# Tuning a nanobody against a phage tail assembly chaperone

The target is phage tail assembly chaperone G from Macrococcus.

Target sequence: MRKINLITDLEKGTKKEFTSSFTKGSLAMRALKIGKAFEDMPEGVTPDIELIDELADVVAESYNGQFTKEEMLDGIDAPELFEILMEQLQSIFAKKEVSDTTKDFLDKKNK

Starting nanobody: QVQLVESGGGLVQPGRSLRLSCAASGYTLILSRVAWYRQAPGKQRELVASIKSSGSADYADSVKGRFTISRDNGKNTVYLQMNSLKPEDTAVYYCNVHLMGYWGQGTQVTVSS

A model of the two together, with the target as the first chain:
């Protein structure tokens, strides 16, 4: 289960945890394309703003309308933004605990 | 909390082999290029090998043919097989996720008679 913590009221310092348990396959395909673009970047090159914007779109959409992209971007302290967005991108492909029983069954039977 | 943990280092004689592991927790490596770097005392950290999500690997000239980088995305781990070790390979070895500030504590490799 994927999670993100966002500041929802900066003056009060209020944070809220949002969770996502399902990501559409079409969004996962977009995430793969973005991941490859970052993977292929030379060391020390600043990512293009358009690529970072696409990353933010995918991450926000992966929470299924619980917040807007703007609310997400405004809920993350600027020095942490890129790291959090990249963690969120990678987490789309983390193994889901809901599916572990089926996966475990297949792994044991086929090995 | 993202952690990278390097392991598998040690003291070995020239010509021997070691296998290093870099295990990640709190971050899934599946889309990431991961690299091994090394740093000998008094020297700058240098790239040793990198591996893309596709399995495509690149090597520093000094280790080509002796070192092999590999990945196991199911275990969220990257490996460095180091064969035919030389005294010049003595260093602390670190793994790093491309574009991210994630570094481990390193694992010491010492090659001496």

Residues are numbered sequentially along each chain, not by an antibody scheme. All structures and binding changes here come from computation, with no measurement to confirm them.

The nanobody sits on a mostly helical surface. Its CDR1 loop lies against target Q90 and F93, CDR2 meets the acidic target pair E39 and D40, and CDR3 covers target F38, M41, F82 and M86. Each variant is made from the incumbent, the best design so far, and only a predicted improvement is carried forward.

## I30Y

Binder I30 rests against target F93. Should we worry about putting tyrosine there?

Result: No, predicted binding is about the same. Tyrosine keeps the F93 contact, and binder L31 picks up target L32 and G35, with no evident benefit.

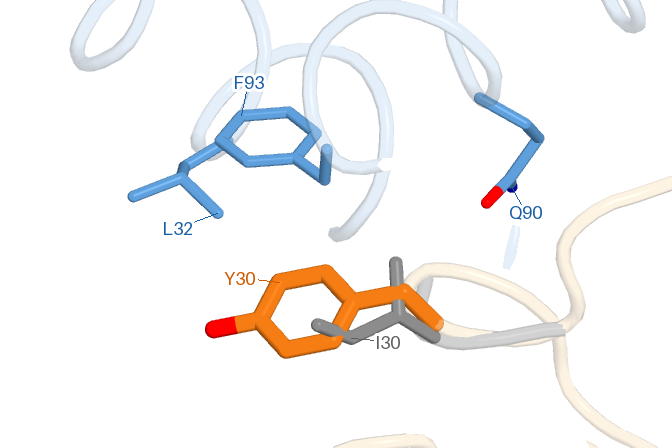
I30Y near target L32, Q90 and F93, with the old side chain gray, the new one orange and target residues blue. Each close-up shows one of several predicted models, with close polar atoms joined by dashes; the text follows the consensus of the predictions, so the two can differ.

## L31I

Binder L31 touches target L89, Q90 and F93, and its backbone hydrogen-bonds to Q90. Is isoleucine a gain, loss or wash?

Result: A predicted gain, and L31I joins the incumbent. I31 keeps those contacts and adds target G35, while the backbone of binder R33 bonds to target E39. Branching nearer the backbone may suit the surface beside that glycine.

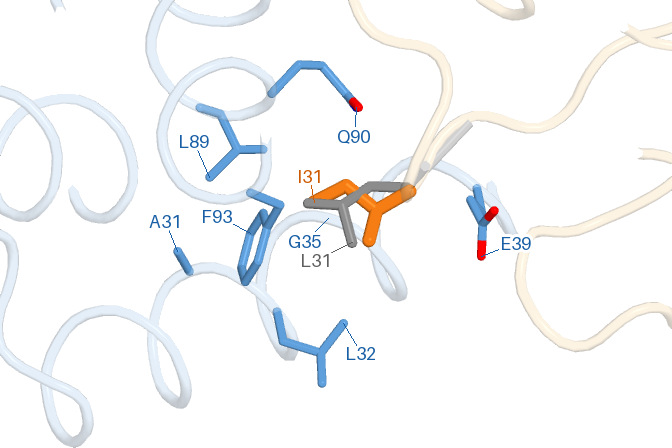
L31I among target L32, G35, L89, Q90 and F93.

## I30Y alongside I31

Binder I30 now has a backbone bond to target Q90 besides touching F93. How well does the nanobody bind after I30Y?

Result: About as well as before, by prediction. Y30 reaches target L32 and keeps F93 but drops the Q90 bond, perhaps an even trade.

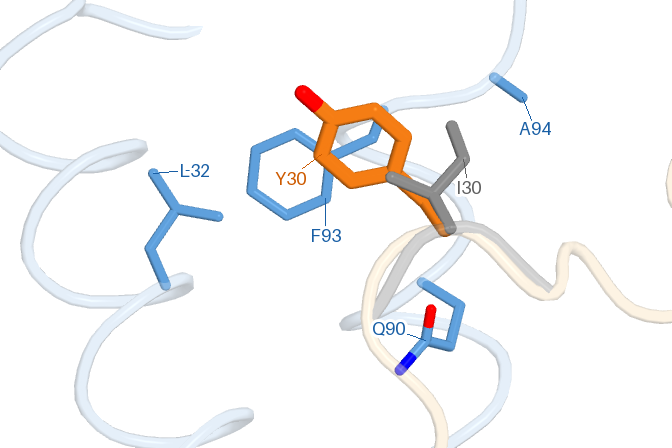
I30Y beside target L32, Q90, F93 and A94.

## I30S+L99I

Binder I30 contacts target Q90 and F93, while binder L99 nestles against target F38, M41 and F82. Is this pair cause for concern?

Result: Yes, binding is predicted to worsen greatly. S30 only grazes F93, I99 misses F38, and binder M100 leaves F82. Thinner packing on both hydrophobic patches is the likely cause, though the mutations cannot be separated.

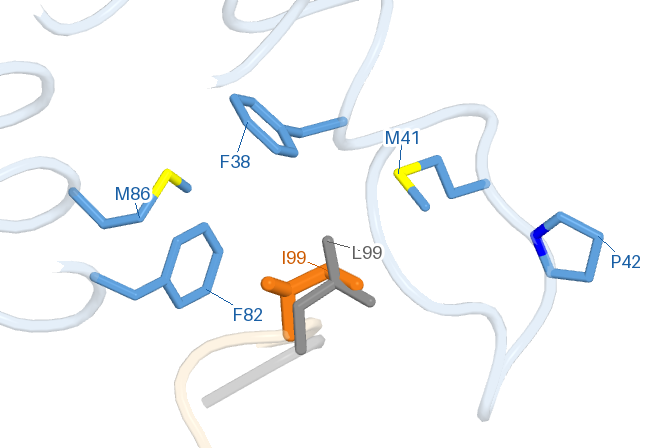
L99I with target F38, M41 and F82.

## S32Q+K52R

Binder S32 hydrogen-bonds to target Q90, and binder K52 forms a salt bridge with target D40. Gain, loss or wash?

Result: A computed gain, and both mutations are kept. Both interactions survive. Q32 adds a bond from its backbone to target E39, while R52 bonds to the E39 backbone and lies against E39 and D40. The richer polar network probably helps, but neither mutation can be credited alone.

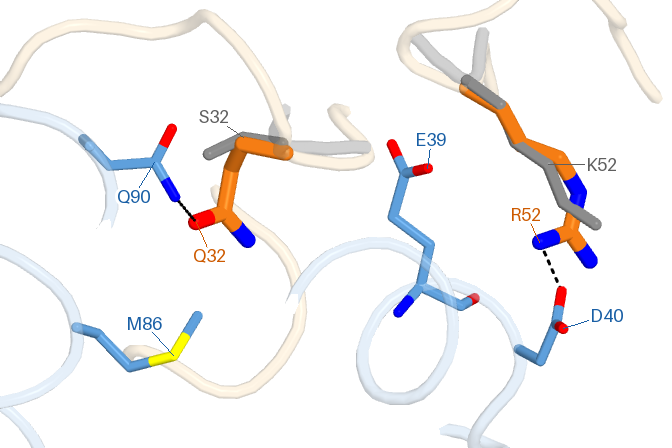
S32Q+K52R with target E39, D40, M86 and Q90.

## I30Y+R33K

Binder I30 contacts target Q90, F93 and A94; binder R33 bonds to the backbones of target E39 and M41. How does binding fare with both replaced?

Result: Far worse, the prediction says. Y30 retains only F93, and K33 loses the M41 bond. Binder Q32 and R52 each lose a hydrogen bond to E39 too, so the disturbance seems to spread.

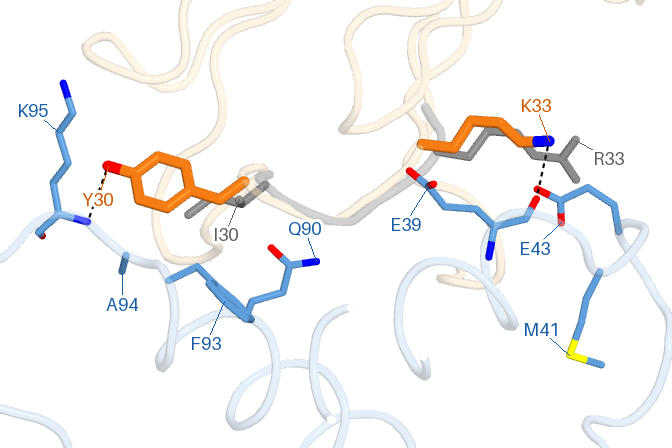
I30Y+R33K with target E39, M41, Q90 and F93.

## L29V+R33K

Binder L29 only brushes target Q90, while binder R33 holds the target backbone at E39 and M41. Is this pair a gain, loss or wash?

Result: A predicted loss. V29 stays peripheral, while K33 lacks the M41 bond. That points toward the lysine without isolating it.

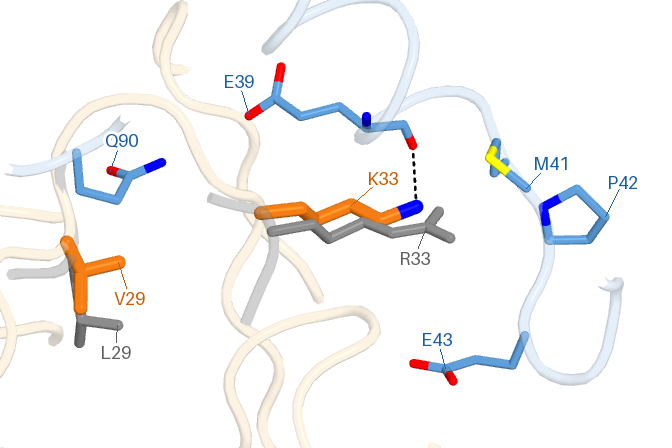
L29V+R33K near target E39, M41 and Q90.

## R52Q+H98R

Binder R52 engages target E39 and D40; binder H98 bonds to target E43 and the M41 backbone. Should changing both worry us?

Result: Yes, predicted binding falls sharply. No reliable pose emerges, so there are no new contacts to read. Lost charge at 52 or crowding at 98 could contribute.

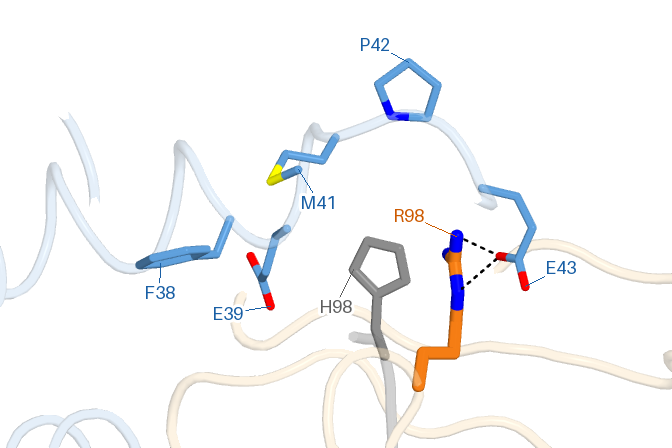
H98R with target E39, M41 and E43.

## R33K

Binder R33 spans the target backbone at E39 and M41. How well does the nanobody bind with lysine as the only change?

Result: Less well, by prediction. K33 holds E39 but not M41, and binder Q32 and R52 again lose hydrogen bonds to E39. Charge is conserved, so arginine's forked, multi-donor tip is probably what matters.

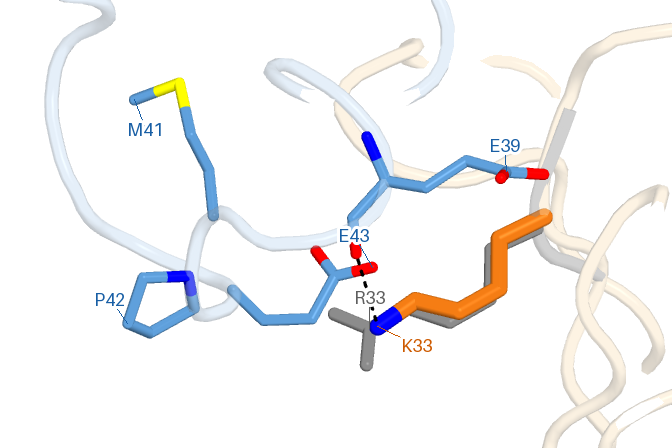
R33K beside target E39, M41, P42 and E43.

## I30Y alongside I31, Q32 and R52

In this incumbent, binder I30 touches target F93 and A94 and bonds through its backbone to Q90. Is tyrosine alone a gain, loss or wash?

Result: A large predicted loss. Y30 reaches target L32 but gives up A94, and both it and binder I31 lose their Q90 bonds. A previously neutral mutation may now cost more because the loop sits differently.

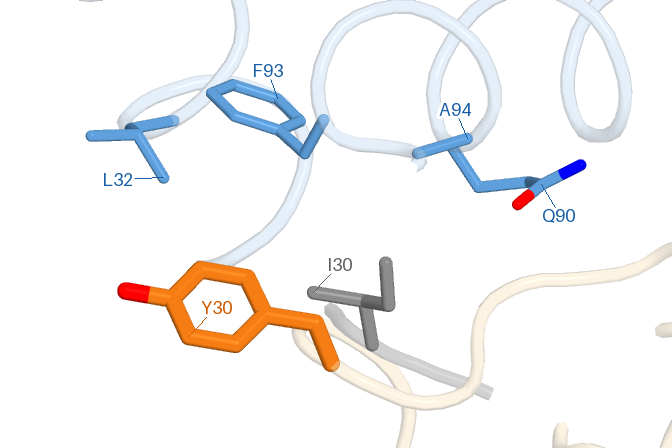
I30Y against target L32, Q90, F93 and A94.

## R52N

Binder R52 pairs with target D40 and bonds to the E39 backbone. Is asparagine a reason to worry?

Result: Yes, binding is expected to be much weaker. N52 still touches E39 but makes neither interaction. It apparently lacks the reach and charge this acidic patch favors.

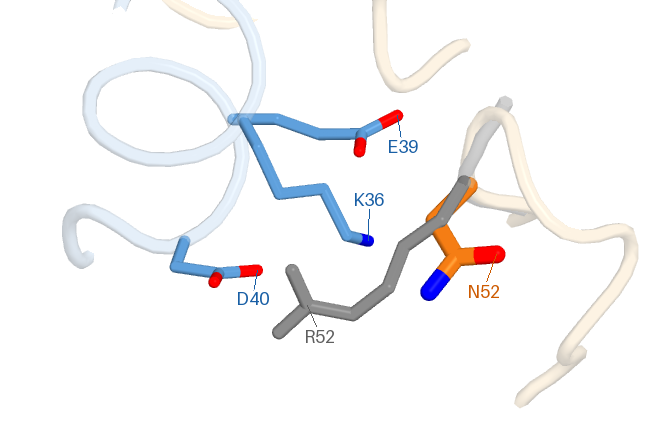
R52N near target K36, E39 and D40.

## I31L

Binder I31 sits against target L32, G35 and F93, with a backbone bond to Q90. How does binding fare when leucine returns?

Result: Much worse, as modelled. Leucine loses G35, binder I30 loses target Q90 and A94, and binder Q32 loses its bond to target E39. Isoleucine's shape seems to help position its neighbors.

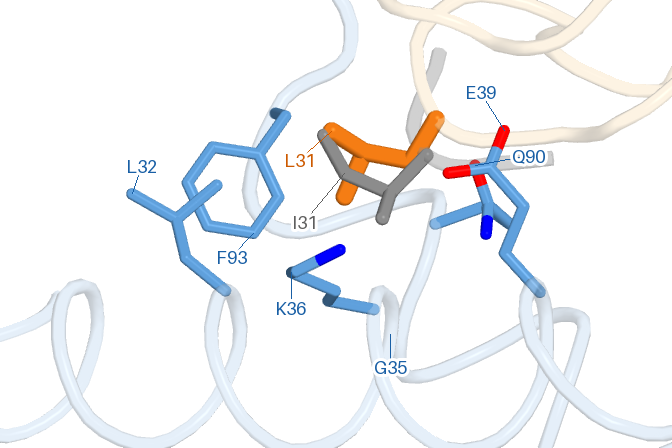
I31L among target L32, G35, Q90 and F93.

## T28V

Binder T28 scarcely reaches target Q90 and A94. Is valine a gain, loss or wash?

Result: A predicted wash. V28 settles against A94, but swapping a hydroxyl for a methyl may bury too little extra surface to matter.

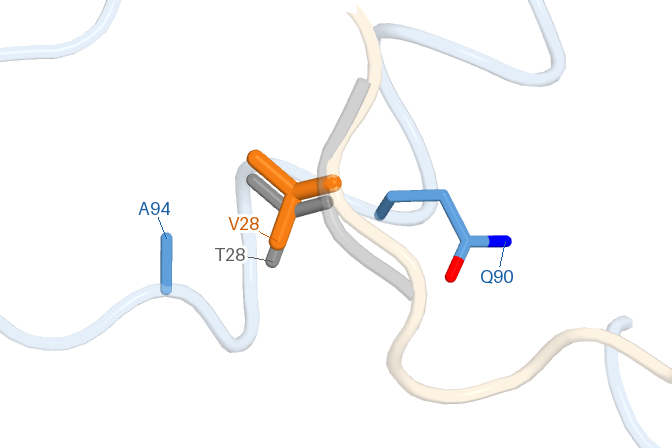
T28V beside target Q90 and A94.

## I31H+R33Y

Binder I31 covers target L32, G35 and F93, and binder R33 bonds to target E39 and M41. Should two aromatic replacements concern us?

Result: Yes, computed binding is far poorer. The pose is too uncertain to explain why, though rings may fit badly where compact packing and backbone bonds were.

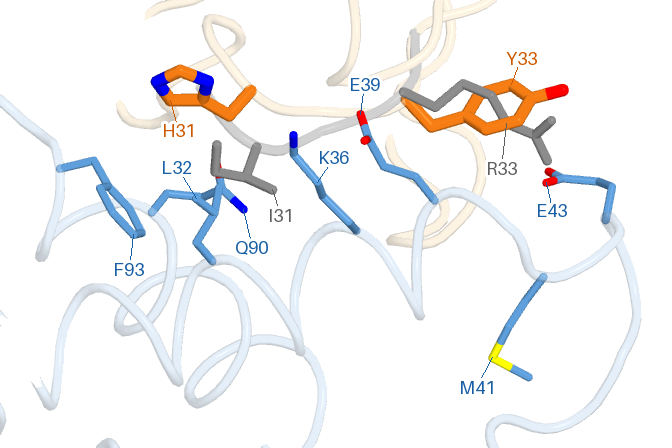
I31H+R33Y laid onto the earlier design's pose, with target L32, E39, M41 and F93.

## Y27W+H98K

Binder Y27 lies along target M86, E87 and Q90; binder H98 contacts target E39, M41 and E43. How well does this variant bind?

Result: Far less well, by prediction. With no dependable pose, tryptophan's bulk and the loss of histidine's bonding geometry are only guesses at the cause.

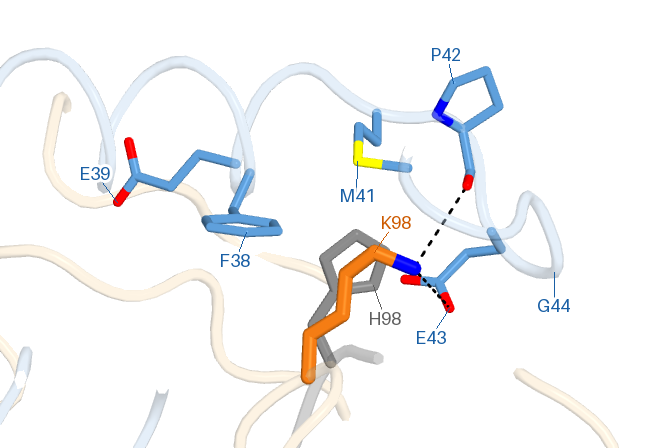
H98K with target E39, M41 and E43.

## I31P+Q32L

Binder I31 touches target L32, G35 and F93 and bonds to Q90; binder Q32 bonds to target E39 and Q90. Gain, loss or wash?

Result: A large computed loss. P31 keeps only F93, and the new leucine touches target M86 and Q90 without hydrogen bonds. Binder I30 also loses its contacts. Proline has no backbone NH and leucine no polar tip, so either could unsettle the loop.

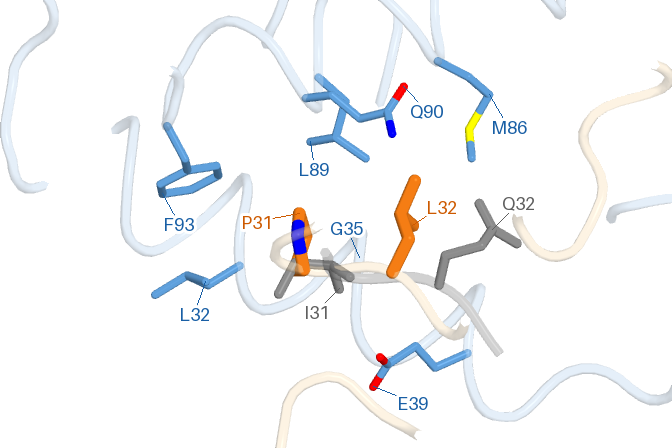
I31P+Q32L with target E39, M86, Q90 and F93.

## Y27L+L99M

Binder Y27 covers target M86, E87 and Q90, and binder L99 meets target F38, M41 and F82. Need we worry about these swaps?

Result: Yes, predicted binding drops steeply. L27 keeps only Q90, and M99 trades F82 for target P47. Both retreat from the same target helix, which may explain the drop.

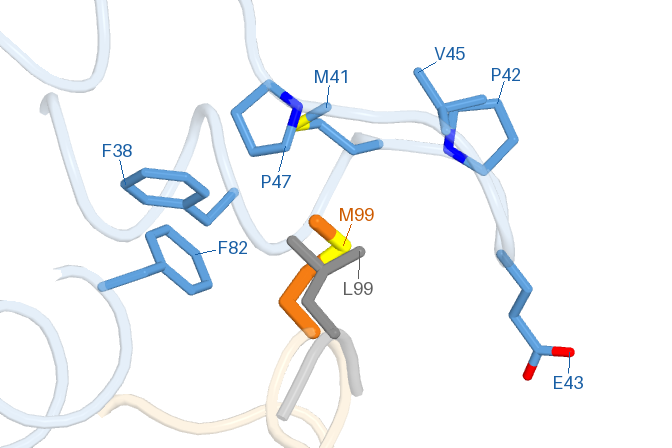
L99M among target F38, M41, P47 and F82.

## T28L

Binder T28 makes only glancing contact with target Q90 and A94. How well does the nanobody bind with leucine there?

Result: Better, by prediction, and T28L is kept. L28 rests on A94, although binder R52 loses its bond to the target E39 backbone and its packing against D40. Valine also reached A94, so the contacts alone do not explain the gain; leucine may bury more surface.

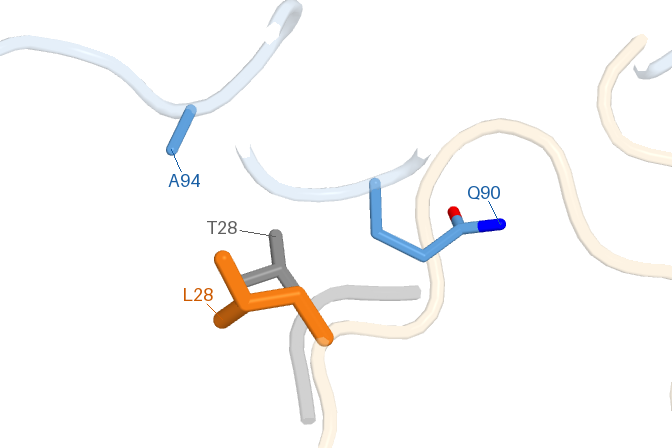
T28L beside target Q90 and A94.

## The resulting design

The best design carries T28L+L31I+S32Q+K52R. It is predicted to bind far better than the start, with a confidently modelled interface.

Final sequence: QVQLVESGGGLVQPGRSLRLSCAASGYLLIIQRVAWYRQAPGKQRELVASIRSSGSADYADSVKGRFTISRDNGKNTVYLQMNSLKPEDTAVYYCNVHLMGYWGQGTQVTVSS

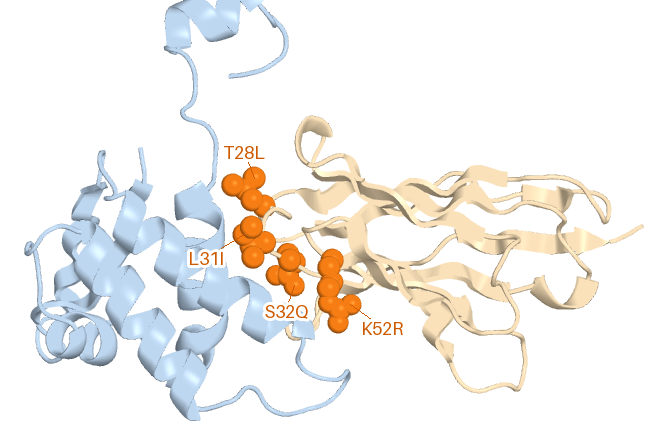
The final complex, with the target pale blue, the binder pale orange and side chains that differ from the start as orange spheres.

## What this target wants

Around target E39, D40 and M41, the predictions favor long, positively charged hydrogen-bond donors. Binder position 33 prefers arginine even over lysine, and position 52 does far better with arginine than asparagine. Glutamine at 32 is favored together with R52, its separate contribution unknown.

Around target G35, F93 and A94, they favor aliphatic side chains of particular shapes: leucine at binder 28, and isoleucines at 30 and 31 whose backbones bond to target Q90. Avoid leucine at 31 and tyrosine at 30, which is neutral at best.

They also favor keeping binder Y27 and L99 for packing and H98 for hydrogen bonds, and avoiding proline or histidine at 31, though that evidence comes only from paired mutations. Across this interface, matching charge or hydrophobicity is not enough: the better predicted designs also preserve the backbone hydrogen bonds around CDR1.